The starting design is a nanobody (VHH) that sits across a strand and neighbouring helices of YafQ, an mRNA interferase from Gammaproteobacteria. All structures and binding effects here are predicted by computation, and none is measured in a laboratory.

Target sequence: MLKIRYSSAFKKDLKPFQHDKSAISVINTVLKLLVTGKPLPREYKEHSLKGNYIGYLECHGKPDLLLIYKRTEQEVFLYRVGSHAKLFKL

Starting nanobody: EVQLVESGGGLVQPGGSLTLSCAASGFTVSDYTMAWYRQAPGKKRELVAGIIPFDMTYYMDSVKGRFTISRDNAKNSVYLQMNSLRAEDTAVYYCAAEHYIRPTEPYWGQGTLVTVSS

Folding the sequences together gives this model.
Amino acid sequence: MLKIRYSSAFKKDLKPFQHDKSAISVINTVLKLLVTGKPLPREYKEHSLKGNYIGYLECHGKPDLLLIYKRTEQEVFLYRVGSHAKLFKL
Amino acid sequence: EVQLVESGGGLVQPGGSLTLSCAASGFTVSDYTMAWYRQAPGKKRELVAGIIPFDMTYYMDSVKGRFTISRDNAKNSVYLQMNSLRAEDTAVYYCAAEHYIRPTEPYWGQGTLVTVSS
């Protein structure tokens, strides 16, 4: 099972969701899957990012709720979470 | 000064329950990834459960549905509720605090022994 670390940006990104039980539940479900080190189910649409996020992966927790992260053999590093507009400046 | 103090270990029958407690001082538990690890004799230390902000939790496969990690920010404490205990859960259980940014050595408690035996 992989350790979880997270950025200060991820902690800030989570704050608006703290009372949104649906969003928190979806995010938590994805985290539980990520710590296994196994490929995510296809519905999460995990893929590599490019440009300013090169080296990061993205997946979709639900429509317009994205997680940006890295996975290694030792850990999951959670970088950002939020809407497409927020994370990609639209 | 950082301290983590585990308690609640003991001898329990298979199928029984225990609640482990971890009291933290010198830092605020909500600012860290808090986790429980365990180490059985002759085995390497393994991550059992963790908790991050907003009560998001994760568990190793063998304890899912049986163990529950929780946090009480007012008491600056973390708990592990262990139900349906099995002999394979016999280990020294350690509370750990990991800084959420730095990939550094965790703060560790002294450990509390859980023995599951008939």
């Amino acid at each position: 099972m992989l350790k979880i670390r997270y950025s200060s940006a991820f902690k800030k990104d989570l704050k608006p969701f703290q009372h949104d039980k649906s969003a928190i539940s979806v995010i938590n479900t994805v985290l539980k899957l990520l710590v296994t080190g196994k490929p995510l189910p296809r519905e999460y649409k995990e893929h590599s990012l490019k440009g300013n996020y090169i080296g990061y992966l993205e997946c979709h927790g639900k429509p317009d709720l994205l997680l940006i992260y890295k996975r290694t053999e030792q850990e999951v590093f959670l970088y950002r979470v939020g809407s497409h507009a927020k994370l990609f400046k639209l | 000064e950082v301290q983590l103090v585990e308690s609640g270990g003991g001898l329990v029958q298979p199928g029984g329950s225990l609640t482990l407690s971890c009291a933290a001082s010198g830092f605020t538990v909500s600012d860290y990834t808090m986790a429980w690890y365990r180490q059985a004799p002759g085995k390497k230390r393994e991550l059992v459960a963790g908790i991050i902000p907003f009560d998001m939790t994760y568990y190793m496969d063998s304890v899912k549905g049986r163990f529950t990690i929780s946090r009480d920010n007012a008491k600056n404490s973390v708990y592990l509720q262990m139900n349906s205990l099995r002999a394979e859960d016999t280990a020294v259980y350690y509370c750990a605090a990991e800084h959420y940014i730095r990939p550094t050595e965790p703060y560790w408690g002294q450990g509390t022994l859980v023995t599951v035996s008939s």

Residues are numbered sequentially along each chain, not by an antibody scheme. In the binder's CDR2, I52 and P53 meet target Y6, F54 and M56 lie against the helices, and Y58 joins framework L47 and M60 around target M1. CDR1 makes polar contacts with target I4 and K11, while CDR3 covers target R5 to S8.

The first variant, D31V in CDR1, is predicted to be very harmful. The aspartate forms a salt bridge with target K11, which valine cannot do, and the variant has no reliable pose. Losing that charge pair is a likely cause.

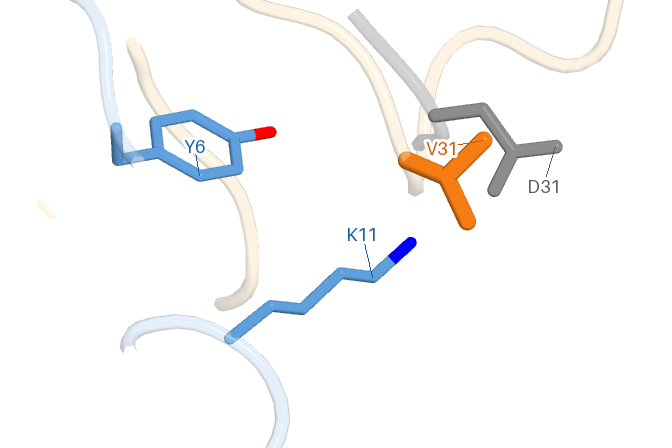
D31V laid onto the earlier pose near target Y6 and K11, with the old side chain gray, the new one orange and target residues blue. These views use one predicted model apiece and draw its polar contacts as dashes; the text counts only contacts that most of the models share.

With F54E, the modelled interface deteriorates sharply. Phenylalanine rests against target L14, K15 and Q18, whereas the glutamate variant cannot be placed with confidence. Despite the lysine, this helical surface seems to suit a ring better than a negative charge.

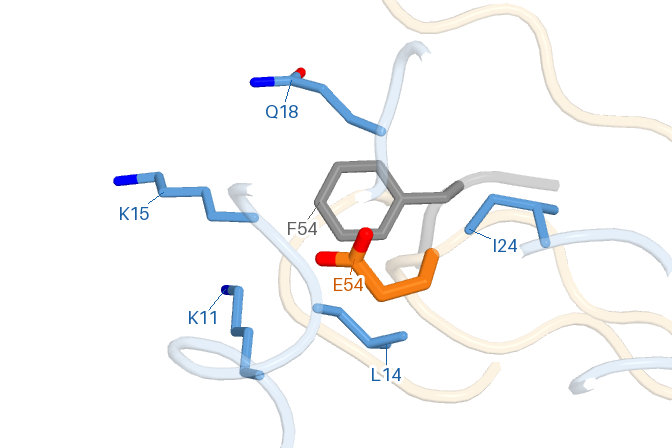
F54E laid onto the earlier pose, with target K11, L14, K15, Q18 and I24.

M56K is inferior to the start by the score. Methionine lies among target L14, I27, N28 and L31, a mostly nonpolar patch where burying a charge is probably costly. The lysine variant's own pose is uncertain.

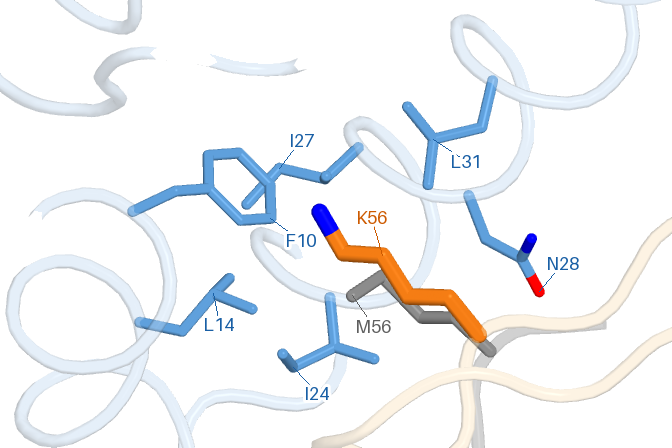
M56K laid onto the earlier pose, with target F10, L14, I24, I27, N28 and L31.

E98K, in CDR3, greatly decreases predicted affinity. The glutamate only grazes target K3, so there is little direct contact to lose. Lysine may be repelled by target K3 and nearby R5, though there is no dependable pose to confirm it.

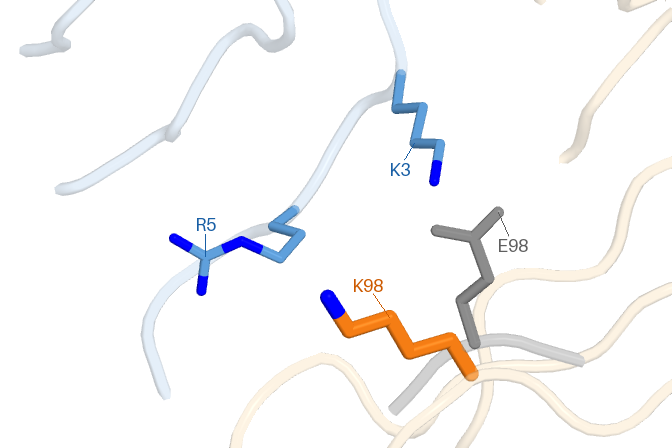
E98K laid onto the earlier pose, with target K3 and R5.

P103D is predicted to be harmless, with no real gain. Proline leans on target R5 and aspartate makes no lasting contact, so that packing appears dispensable. The start remains the best design so far.

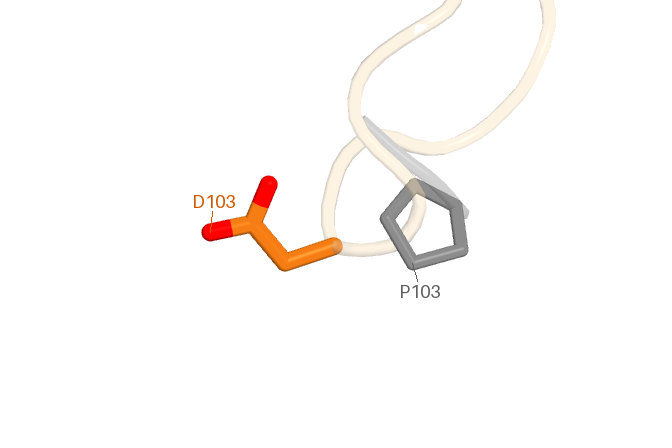
P103D with the old binder laid onto the new pose and no target residue close enough to draw.

With P53L, the modelled interface improves greatly. Proline touches only target Y6, while leucine also reaches K11 and L14, plausibly filling nonpolar space between strand and helix. Elsewhere, binder Y100 trades target S8 for K11, binder M56 leaves target L14, and binder T33 loses its hydrogen bond to the backbone of target I4. P53L is carried forward as the best design so far.

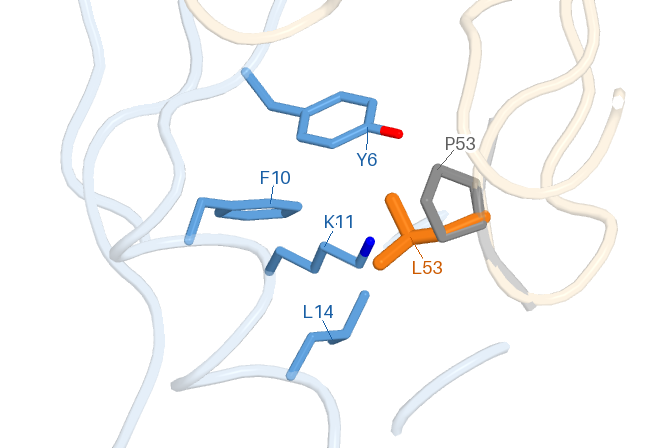
P53L with target Y6, F10, K11 and L14.

On this background, M56T is far inferior by the score. Methionine now contacts target I24, I27, N28 and L31. Threonine is probably too short and polar to cover that patch, and the variant yields no trustworthy pose.

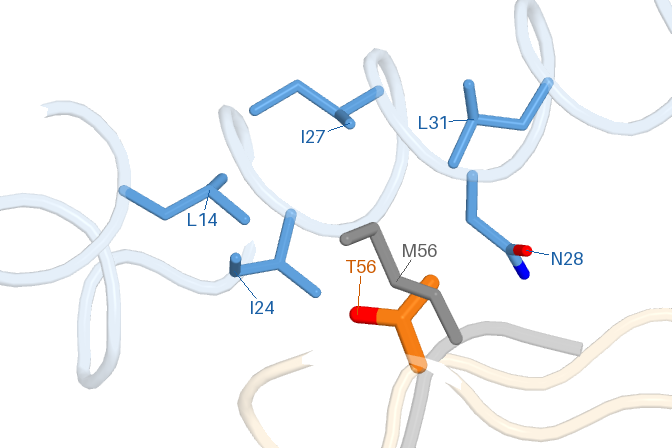
M56T with target L14, I24, I27, N28 and L31.

Predicted affinity decreases steeply with M56I. Isoleucine keeps target I24 and N28 and picks up L14, but loses I27 and L31. Nonpolar character alone therefore seems insufficient: methionine's flexible, unbranched chain may reach where a branched one cannot.

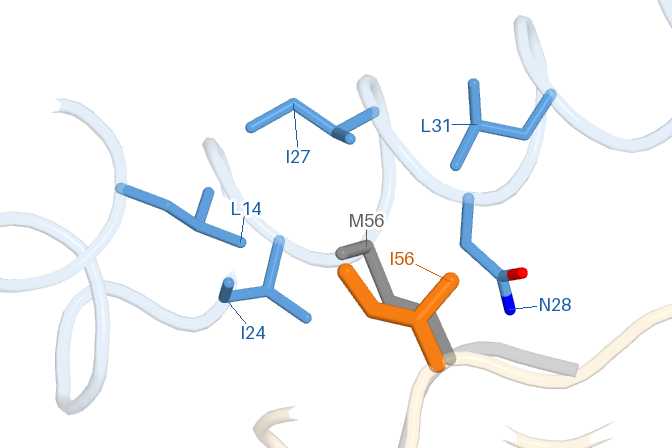
M56I with target L14, I24, I27, N28 and L31.

The replacement F54S is predicted to be very harmful. The ring spans target L14, K15, Q18 and I24, and with serine the binder cannot be positioned reliably. As with glutamate, the loss of a broad packing surface is the likely reason.

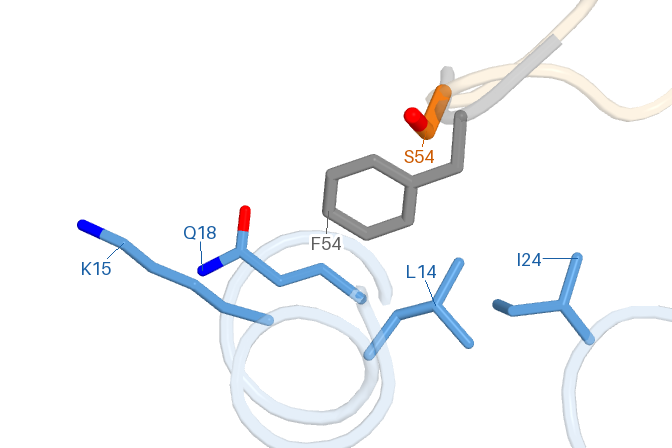
F54S laid onto the earlier pose, with target L14, K15, Q18 and I24.

E98Y leaves predicted affinity essentially unchanged. In the best design so far, the glutamate lies against target K3 and forms a salt bridge with it. Tyrosine keeps only the packing, while binder T33 regains its bond to target I4 and binder Y100 again meets target S8. The salt bridge looks replaceable, suggesting that lysine's earlier problem is its positive charge. E98Y is not kept.

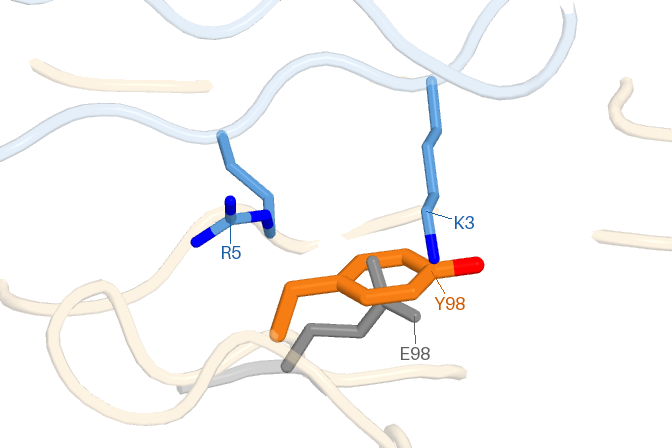
E98Y with target K3 and R5.

The modelled interface deteriorates with Y58N. Tyrosine touches target M1, I4 and V35, and the smaller asparagine misses I4. Binder M56 also loses target I24, binder T57 its backbone hydrogen bond to target N28, and binder M60 its contact with target M1. The ring may help seat this whole stretch of the nanobody.

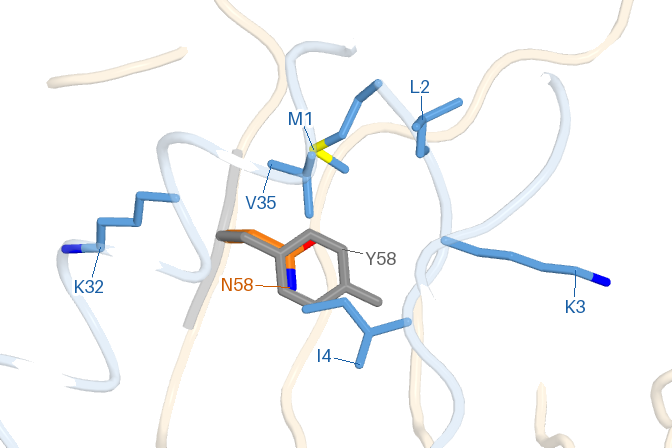
Y58N with target M1, L2, K3, I4, K32 and V35.

Next door, Y59V is inferior by the score. Both side chains merely brush target M1, so the contacts do not explain the result.

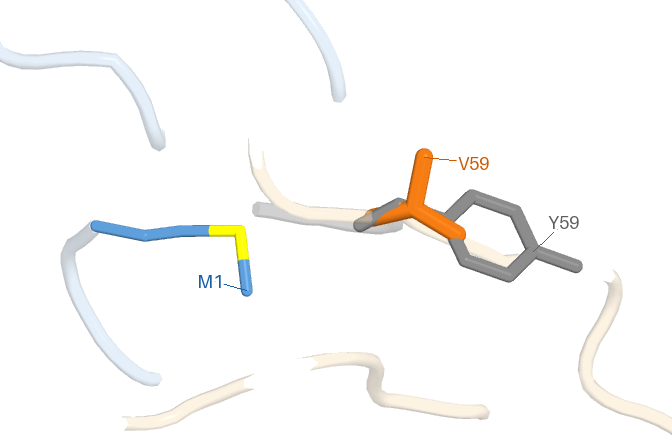
Y59V with target M1.

Y100L is predicted to be harmful. Tyrosine lies against target Y6 and K11, while leucine keeps only Y6. Binder T33 regains its bond to target I4 and binder I52 touches target L31, without making up the difference. The lost K11 contact may matter in this version of the loop, though that does not show a ring is required.

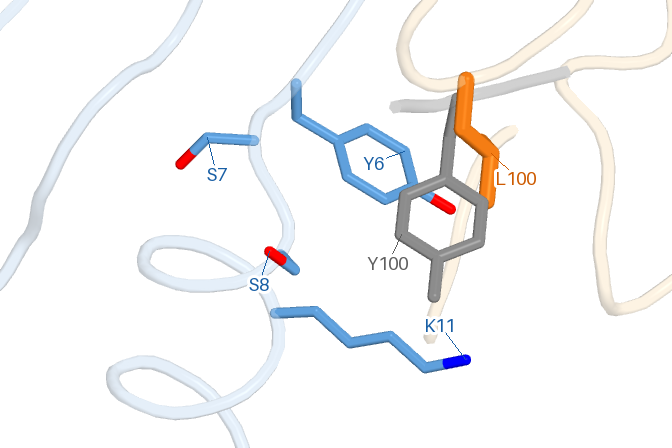
Y100L with target Y6, S7, S8 and K11.

F54Y increases predicted affinity. Tyrosine preserves the ring's packing against target L14, Q18 and I24, although the K15 contact drops out in this model. Its hydroxyl may suit the polar edge of the patch, but no new hydrogen bond appears to explain the gain. F54Y joins P53L in the best design so far.

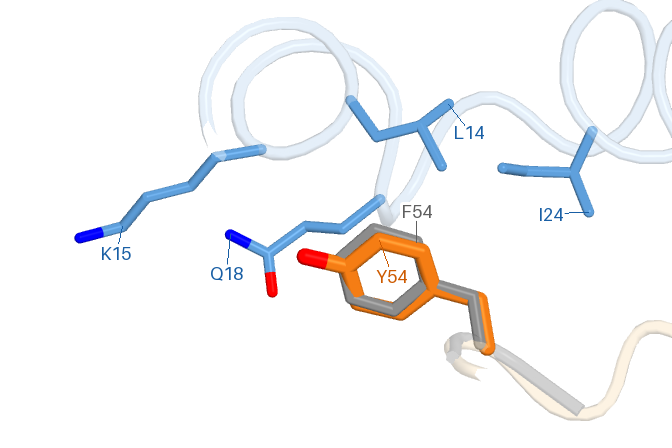
F54Y with target L14, K15, Q18 and I24.

The double replacement H99D/Y100G is superior by the score. Histidine has no steady target contact, and aspartate only skims target Y6. Glycine gives up the tyrosine's packing against target Y6 and K11 but keeps the backbone-to-backbone hydrogen bond that this position now makes with Y6. Binder I101 gains contact with target Y6 as binder I52 loses it. Glycine's flexibility may let the loop settle differently, but neither replacement can be credited alone. Both are carried forward.

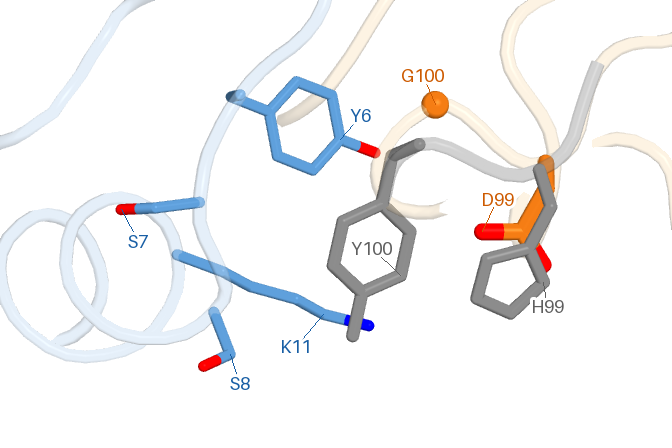
H99D/Y100G with target Y6, S7, S8 and K11.

With L53W/Y54T, the modelled interface deteriorates severely. Leucine fits against target Y6, F10, K11 and L14, and tyrosine here covers target L14, K15, Q18 and I24. The variant has no convincing pose. Tryptophan may be too bulky and threonine too small, but their effects cannot be separated, and the pair is not kept.

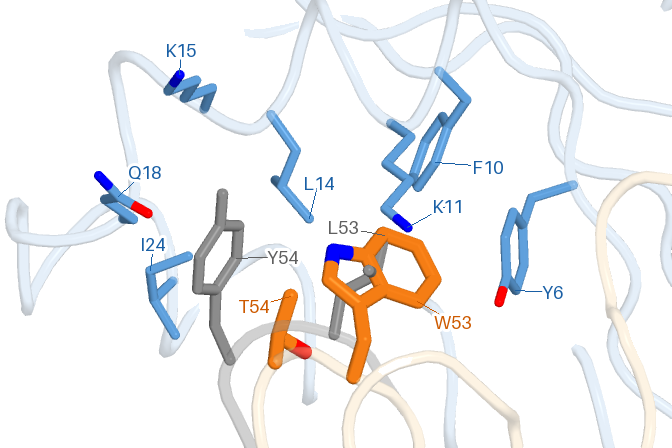
L53W/Y54T with target Y6, F10, K11, L14, K15, Q18 and I24.

The best design overall carries P53L/F54Y/H99D/Y100G. It is far superior to the start by the score, and its interface is predicted with confidence.

Final nanobody: EVQLVESGGGLVQPGGSLTLSCAASGFTVSDYTMAWYRQAPGKKRELVAGIILYDMTYYMDSVKGRFTISRDNAKNSVYLQMNSLRAEDTAVYYCAAEDGIRPTEPYWGQGTLVTVSS

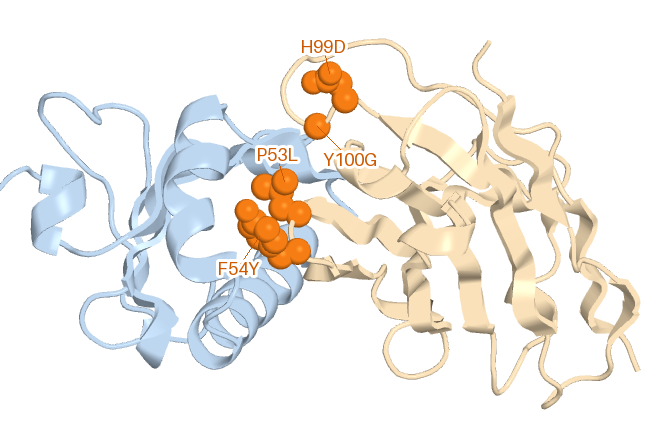
The whole final complex, with the target pale blue, the binder pale orange and side chains that differ from the start as orange spheres.

Against YafQ, the predictions favor an interface carried by closely fitting CDR2 side chains. That means leucine at binder position 53 between target Y6 and the adjacent helix, and an aromatic ring at 54, preferably tyrosine, over target L14, Q18 and I24. They also favor methionine at 56 reaching target I27 and L31, and tyrosine at 58 against target M1, I4 and V35. Binder D31 and Y59 are worth retaining, although neither makes a clear contact in the final model.

In CDR3, the predictions favor D99 and G100 together, with the backbone of binder G100 and I101 hydrogen bonding to target Y6 and R5. Binder position 98 accepts glutamate or tyrosine beside target K3, and 103 tolerates aspartate in the starting design. The models argue against a positive charge at 98, small or acidic residues at 54, branched or positively charged ones at 56, asparagine at 58, leucine at 100, and tryptophan at 53 paired with threonine at 54.